# Interface mutations in a minibinder against a deazaflavin-dependent nitroreductase

The target surface covered by the binder combines an N-terminal helix bearing a tryptophan, a hydrophobic patch of strand and loop residues, and a polar rim with basic side chains and accessible backbone groups. It belongs to a deazaflavin-dependent nitroreductase family protein from Actinomycetes. All structures and outcomes described here come from computation, and none is measured.

Target sequence: MSDQPTPDINDWNARIIAEVRASGGYAAWSSEAEFAAGRPVPPRIPGFGDSRGMPLILVHHTGAKTGRARISPLFYLPVGDSWAVFGTHGGSPHHPAWYRNLMADPQVTVEAGAETVSAVARLTEGAERAQIWAEQTALVPKFADFEVASGRQIPVVLLERAT

Starting design, a three-helix minibinder of 76 residues: MKEEIKELLAVVKEAVKEVKESGKDPEDEEEAMGKAERQFKEFAKRVKEEDPDDEELKELLEEVAEAKFEFFMALQ

Structure prediction before any mutation:
Amino acid sequence: MSDQPTPDINDWNARIIAEVRASGGYAAWSSEAEFAAGRPVPPRIPGFGDSRGMPLILVHHTGAKTGRARISPLFYLPVGDSWAVFGTHGGSPHHPAWYRNLMADPQVTVEAGAETVSAVARLTEGAERAQIWAEQTALVPKFADFEVASGRQIPVVLLERAT
Amino acid sequence: MKEEIKELLAVVKEAVKEVKESGKDPEDEEEAMGKAERQFKEFAKRVKEEDPDDEELKELLEEVAEAKFEFFMALQ
């Protein structure tokens, strides 16, 4: 049994969330000391981000089993006025927890840059999924590697602004 | 001294692996995330005592940066 705190946001996320908010939507995963010493920042995904880091949105969602509020900093692809997010889990054979949470309760809040909006998660399928996936993998070829490694079809979830 | 840092790096890498294996249960993933963050903090604390120009240390810092990126990717 873990004796870890049970926070709305775990310790790992707190630093990343603060960085995304302070930068207007980016995280680099480097300490200031690493930059000052001239050491490499974490590898960027080719085709995503720049010297500021990788662009992220913050998705506020609800734990499917616990009901606890959670925030996930996620890669995204703009699709019209919506955001596509990808359940790669780093190429593991399991869907990430945030995906399971979104499917159980699709009502979310998205922080994108300075904007904070209510959105509804929708799993894309068929031709719609295929088109978004093709665009993502053309921009960021690593995502195709994740799908192969995972042995599953990566879910492509569209976060659509609520009216 | 370098061996202590290598041991901490190994613990960091194991914590990242736990995150990748935890997607069955959201609570397990969250716990694994917390463990990984604590290990990154311990690593950073320990390396502050070292000569920043040490070439072996620079290599270990690159490894931890890659582990940090892999950890982030595992949460996607």
């Amino acid at each position: 049994m873990s004796d870890q705190p049970t926070p709305d946001i775990n310790d790992w996320n707190a630093r990343i969330i603060a960085e995304v908010r302070a930068s207007g939507g980016y995280a680099a995963w480097s300490s200031e000391a690493e930059f000052a010493a001239g050491r490499p920042v974490p590898p960027r995904i080719p085709g995503f981000g720049d010297s500021r880091g990788m662009p992220l949105i913050l998705v506020h969602h609800t734990g499917a089993k616990t009901g606890r509020a959670r925030i996930s900093p996620l890669f995204y692809l703009p699709v019209g006025d919506s955001w596509a997010v990808f359940g790669t889990h780093g190429g593991s054979p399991h869907h990430p927890a945030w995906y399971r949470n979104l499917m159980a309760d699709p009502q979310v809040t998205v922080e994108a840059g300075a904007e904070t909006v209510s959105a509804v998660a929708r799993l894309t399928e068929g031709a719609e999924r295929a088109q978004i996936w093709a665009e993502q993998t053309a921009l960021v070829p690593k995502f195709a590697d994740f799908e192969v490694a995972s042995g599953r079809q990566i879910p492509v979830v569209l976060l659509e602004r609520a009216t | 001294m370098k061996e202590e840092i290598k041991e901490l790096l190994a613990v960091v890498k194991e914590a990242v692996k736990e995150v990748k294996e935890s997607g069955k249960d959201p609570e397990d993933e969250e716990e694994a995330m917390g463990k990984a963050e604590r290990q990154f903090k311990e690593f950073a604390k320990r390396v502050k005592e070292e000569d920043p120009d040490d070439e072996e240390l620079k290599e270990l810092l690159e490894e931890v940066a890659e582990a940090k990126f892999e950890f982030f990717m595992a949460l996607q």

In the starting model, the end of binder helix 3 lies across the hydrophobic patch, helix 2 meets target Trp12, and the end of helix 1 reaches the rim. Each variant is made from the current lead, the best design so far, and compared with it.

## The C-terminal tip

Relative to the starting design, L75Y makes the predicted interaction weaker. Binder Leu75 rests against target Trp12. The tyrosine keeps that contact, reaches target Pro73 and forms hydrogen bonds with target Asn13 and Ser72. However, the binder shifts, separating its Phe40 from target Trp12 and its Phe72 from target Trp29. The larger side chain may gain its polar contacts at the cost of aromatic packing elsewhere.

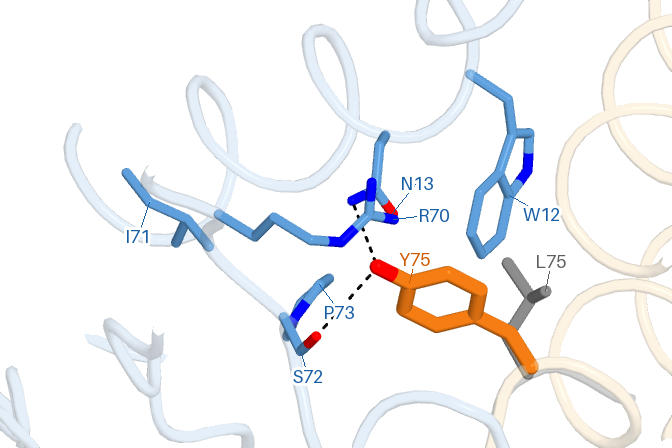
L75Y beside target Trp12, Asn13, Ser72 and Pro73, with the old side chain in gray, the new one in orange and target residues in blue. Throughout, dashed lines are the polar contacts of just the one model drawn; the description keeps to bonds found in a majority of the models.

With F71I/Q76Y, computed binding comes out weaker than for the starting design. Binder position 71 still touches target Trp12. Tyr76 gives up the glutamine's hydrogen bonds, including those to the backbone of target Pro73 and Phe75, and bonds to target Asn13 instead. The binder moves, and its Phe72 and Met73 lose target Trp29 and Ile45, respectively. Either mutation could be responsible.

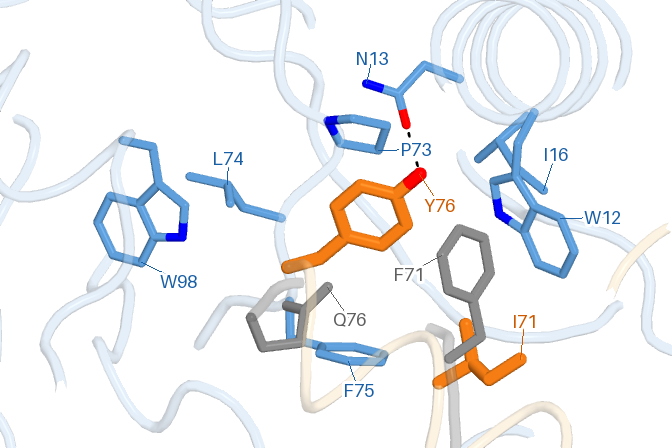
F71I/Q76Y with target Trp12, Asn13, Pro73 and Phe75.

Q76M raises predicted affinity, and this variant becomes the current lead. Methionine stays against target Leu74 and Phe75, although it cannot make the glutamine's side-chain hydrogen bonds. In the adjusted pose, binder Lys20 gains a hydrogen bond to the backbone of target Gly90 and binder Glu27 pairs with target Arg70, while binder Glu29 loses target His89 and Ala97. These largely nonpolar surroundings may suit a hydrophobic residue 76 better than an amide.

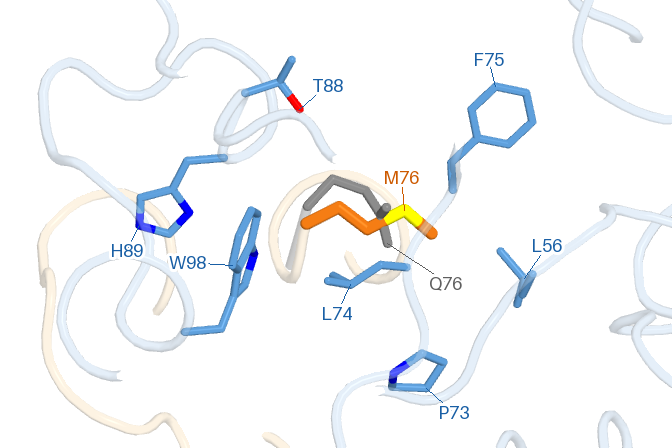
Q76M among target Pro73, Leu74, Phe75 and Trp98.

## The end of helix 1

The binder bearing V19M/K20R is predicted to underperform the current lead by a wide margin. Arg20 retains the lysine's hydrogen bonds to target Gly90 and Ser92 but no longer nestles against Ser92. Binder position 19 loses its backbone hydrogen bond to target His89, and the pose changes. The fit to this target loop may leave little room for larger residues, although the two mutations are not separated.

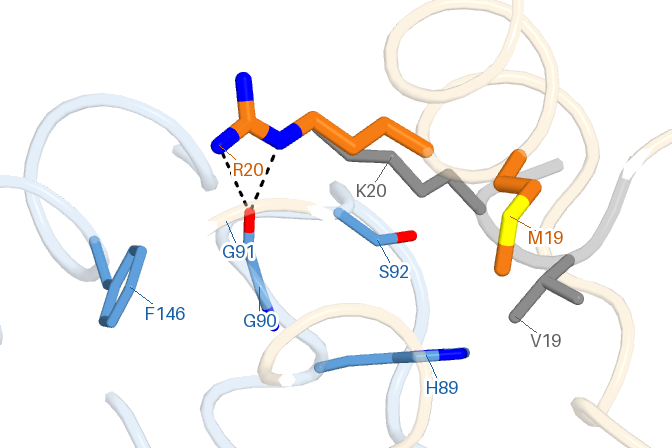
V19M/K20R beside target His89, Gly90 and Ser92.

Relative to the current lead, K20Y makes the modelled interaction much weaker. The ring lies against target Gly90 and Ser92, but both hydrogen bonds made by Lys20 disappear. As the binder repositions, its Met33 leaves target Trp12 and its Phe69 leaves target Met54. Together with the arginine variant, this suggests that the loop favors lysine's combination of a slender chain and a hydrogen-bonding tip.

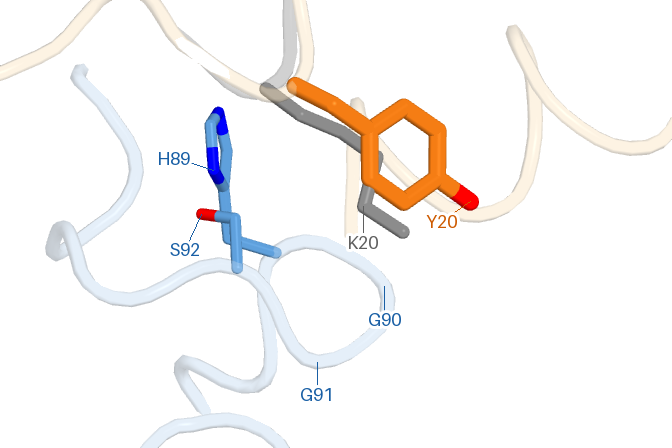
K20Y along the target loop from His89 to Ser92.

## Helix 3 and the first connecting loop

With F69Y/A74E, predicted binding comes out far weaker, and the binder cannot be placed reliably on the target. In the current lead, Phe69 sits among target Trp29, Pro42, Ile45 and Met54, and the backbone of Ala74 bonds to target His89. Burying a hydroxyl in that nonpolar cluster or forcing a carboxylate against the loop could each be costly, but no dependable structure supports either explanation.

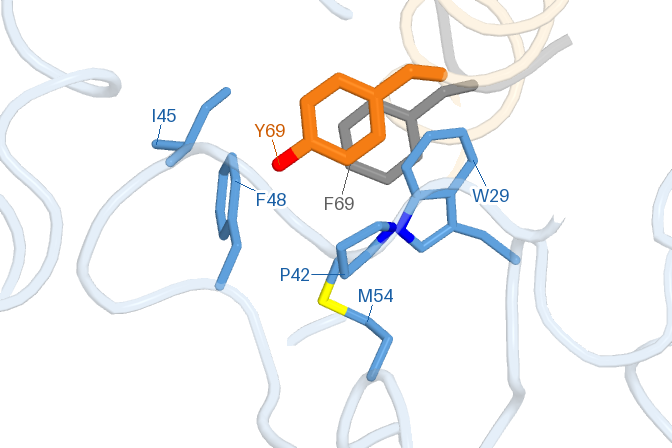
The site of F69Y, with target Trp29, Pro42, Ile45, Phe48 and Met54.

K24E/E30N increases computed affinity, and both mutations are carried forward. Asn30 gives up the glutamate's salt bridge to target Arg70 but settles against target Trp12, forming a hydrogen bond between the two backbones. Glu24 lies at the edge of contact with target Lys65, where a negative charge is plausibly more suitable than a positive one. Binder Phe72 also exchanges target Trp29 for Trp12. The gain belongs to the pair.

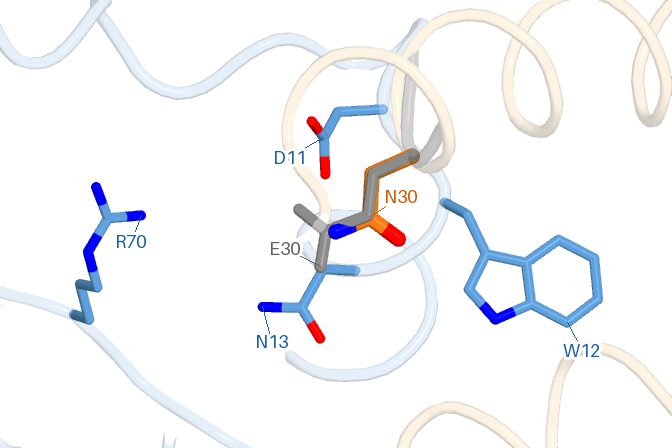
E30N with target Asp11, Trp12, Asn13 and Arg70.

The binder bearing L61F/A65M falls far short of the current lead in the predictions. Position 61 has no persistent target contact before or after. Ala65 only grazes target Pro42, and Met65 only grazes target Trp29, Ser30 and Glu32. A backbone hydrogen bond between binder Met76 and target Thr88 is lost, but these changes do not readily explain so large a drop.

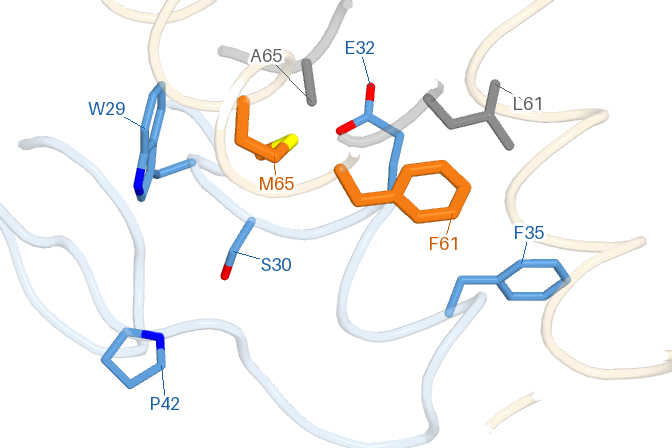
L61F/A65M with target Trp29, Ser30, Glu32 and Pro42.

Relative to the current lead, D25Y/M76Y makes the predicted interaction stronger, and this variant takes its place. Tyr25 stays against target Arg70 without the aspartate's salt bridge. Tyr76 loses the backbone hydrogen bonds of Met76, but bonds to target Asn13 and lays its ring against target Ile16, Pro73 and Phe75. Binder Phe72 also gains target Phe75. Tyrosine seems suited to a nonpolar site with a polar edge. The earlier loss with F71I/Q76Y may therefore reflect Ile71 or the different background, although Tyr76 is never tested alone.

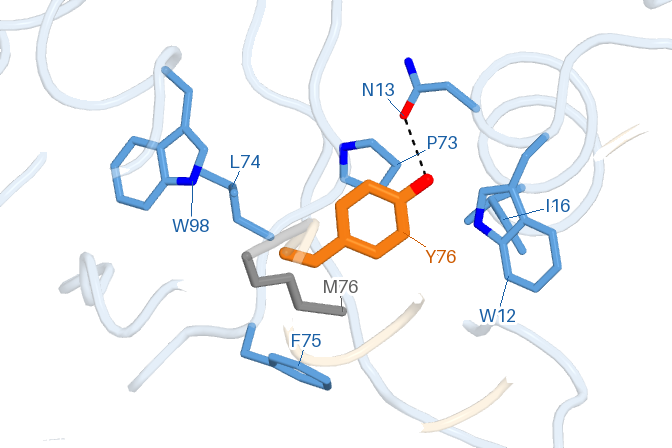
M76Y among target Asn13, Ile16, Pro73 and Phe75.

## The faces and edges of helices 2 and 3

With K48L, modelled binding comes out weaker than for the current lead. Binder Lys48 makes only glancing contact with target Ala36, and leucine has no consistent partner. The contacts do not explain the loss.

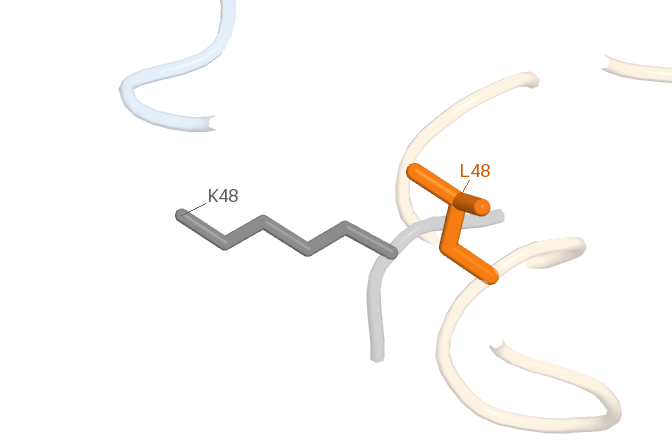
K48L, with the old binder laid onto the new pose and no target residue close enough to be drawn.

M73T leaves predicted affinity about unchanged, so Met73 is retained. Methionine contacts target Ile45, Phe48 and Phe146, whereas the shorter threonine contacts target Phe75 and Phe146. Both form the same backbone hydrogen bond with target Gly90, which may matter more here than side-chain length.

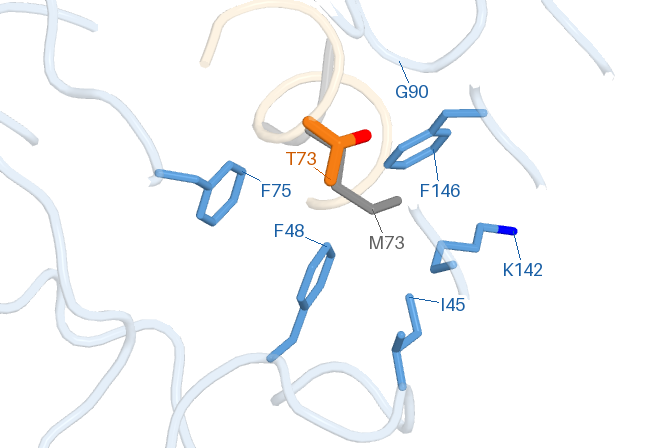
M73T with target Ile45, Phe48, Phe75, Gly90 and Phe146.

The binder bearing G34H/E37W is expected to bind far more weakly than the current lead. Trp37 contacts target Trp12 and Arg15, as the glutamate does. Gly34 skims the target segment from Ile9 to Trp12, but histidine finds no lasting contact there. The binder shifts, breaking the backbone hydrogen bonds from its Asn30 to target Trp12 and from its Val19 to target His89. Added bulk may keep helix 2 from approaching closely.

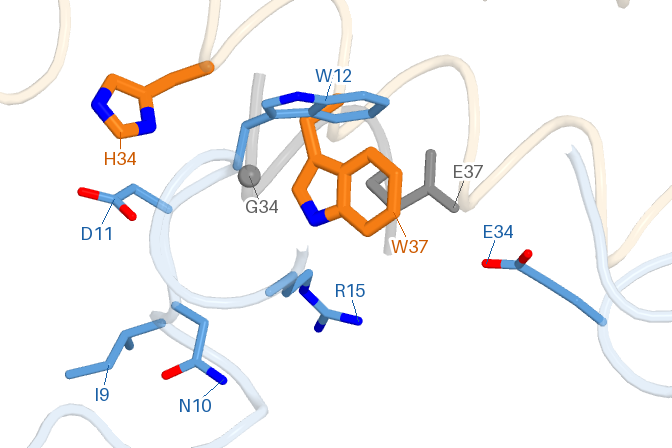
G34H/E37W with target Ile9, Asn10, Asp11, Trp12 and Arg15.

Relative to the current lead, K68L makes the computed interaction weaker. Both side chains lie against target Trp12, and no other contact changes, so the cause is unclear. Greater hydrophobicity beside this tryptophan does not by itself bring a gain.

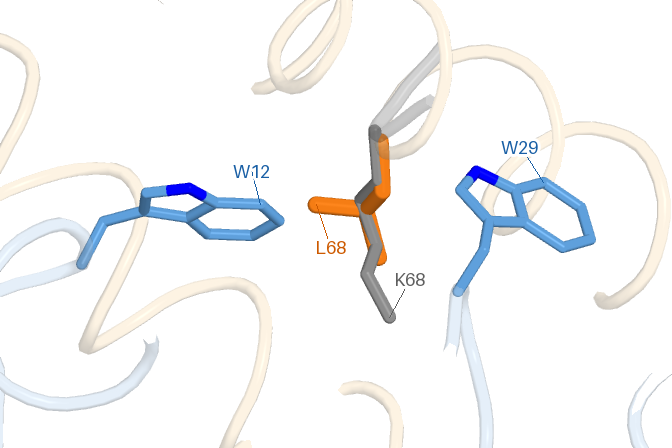
K68L with target Trp12 and Trp29.

With A74Y, predicted binding comes out weaker than for the current lead. Alanine only brushes target His89 and Gly90, while tyrosine presses against both. Binder Val19 and Lys20 meanwhile lose their hydrogen bonds to target His89, Gly90 and Ser92. The ring appears to compete with helix 1 for the same loop, which argues for a small residue at position 74.

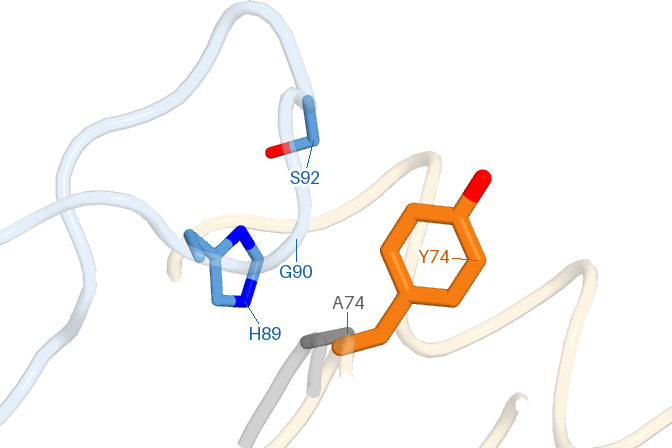
A74Y beside target His89, Gly90 and Ser92.

E31D/L61Q sharply lowers modelled affinity. Both positions have little or no target contact in the current lead, and both gain partners. Asp31 meets target Pro7 and forms a salt bridge with target Arg15, while Gln61 touches target Val41 and bonds to target Glu34. The binder moves, however, and its Val19, Gly23 and Glu24 lose their links to target His89, Arg100 and Lys65, respectively. The new peripheral contacts seem a poor exchange for those along the rim.

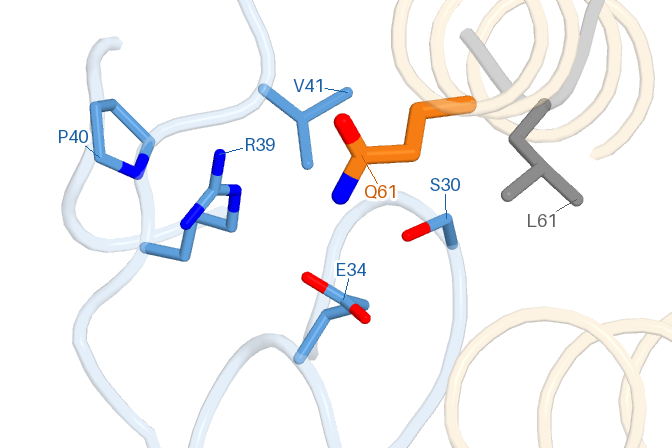
L61Q with target Glu34, Pro40 and Val41, with the old binder laid onto the new pose.

The binder bearing F71I/L75F is predicted to underperform the current lead greatly, and no trustworthy arrangement of the complex emerges. In the current lead, Phe71 leans on target Trp12, and Leu75 lightly contacts target Trp12, Asn13 and Trp98. The result agrees with the earlier losses involving Ile71 or an aromatic residue 75, but it cannot be divided between them.

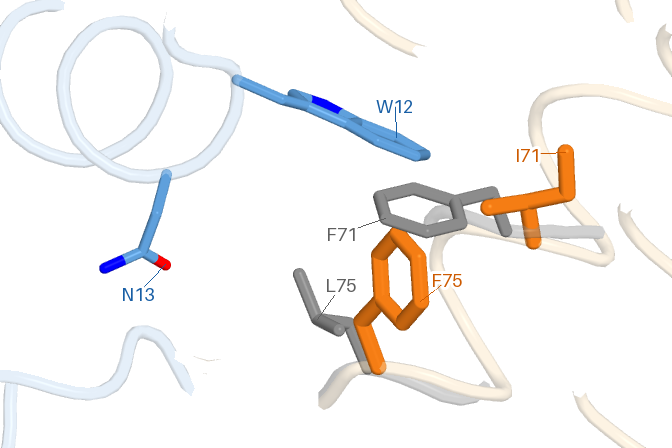
The sites of F71I/L75F, with target Trp12 and Asn13.

Relative to the current lead, R38V makes the predicted interaction neither stronger nor weaker, and it is not adopted. Arg38 lies against target Ile9 and bonds to target Asn10, whereas valine scarcely reaches either. Binder Tyr76 gains a backbone hydrogen bond with target Phe75. The arginine's contacts appear to be dispensable or offset by this gain.

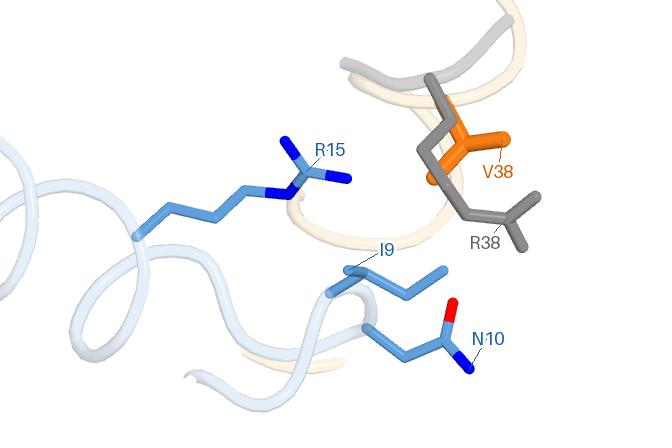
R38V near target Ile9, Asn10 and Arg15.

With K35G/F40Y, computed binding comes out about equal to that of the current lead, which is kept. Glycine removes the contact between Lys35 and target Asn10, and neither aromatic residue at position 40 engages the target consistently. This again suggests that contact with Asn10 contributes little.

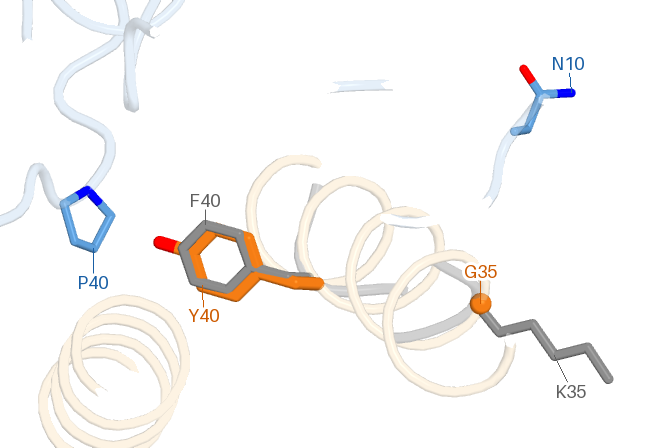
K35G/F40Y with target Asn10 and Pro40.

## The whole interface

The best design overall is the D25Y/M76Y variant, which differs from the start by K24E/D25Y/E30N/Q76Y. Its predicted binding is far stronger than that of the starting design, and its interface is modelled with confidence.

Final sequence: MKEEIKELLAVVKEAVKEVKESGEYPEDENEAMGKAERQFKEFAKRVKEEDPDDEELKELLEEVAEAKFEFFMALY

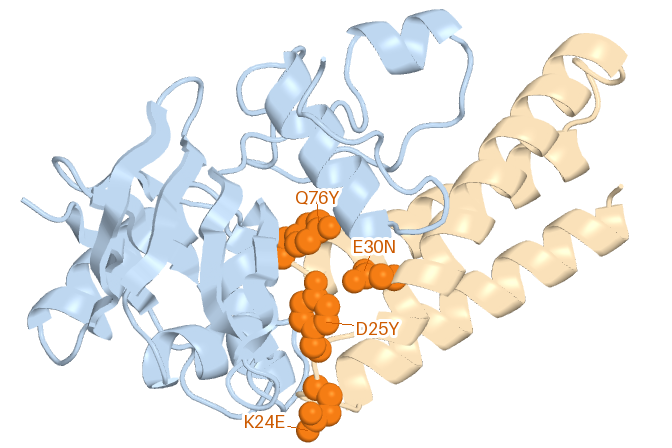
The final complex, with the target in pale blue, the binder in pale orange and side chains that differ from the start as orange spheres.

The predictions favor a binder that presents aromatic side chains from the end of helix 3. Phe69 meets target Trp29, Pro42 and Ile45, Phe71 meets target Trp12, and Phe72 spans the patch that includes target Ile16, Met54, Leu56 and Phe75. Binder position 76 does well with a large, mostly nonpolar residue, either methionine or, alongside Tyr25, tyrosine. Position 73 accepts methionine or threonine, and positions 35, 38 and 40 tolerate the mutations tried.

On the polar side, the predictions favor binder Val19 and Lys20 hydrogen-bonded to the target loop from His89 to Ser92. They also favor acidic residues at 24 and 27 facing target Lys65, Arg68 and Arg70, together with Asn30 against target Trp12. They disfavor aromatic residues at binder positions 20, 74 and 75, leucine in place of Lys48 or Lys68, and added bulk at the pairs 34/37 and 61/65. New contacts are generally predicted to be a poor trade when they displace the hydrogen bonds between helix 1 and the target's His89 loop.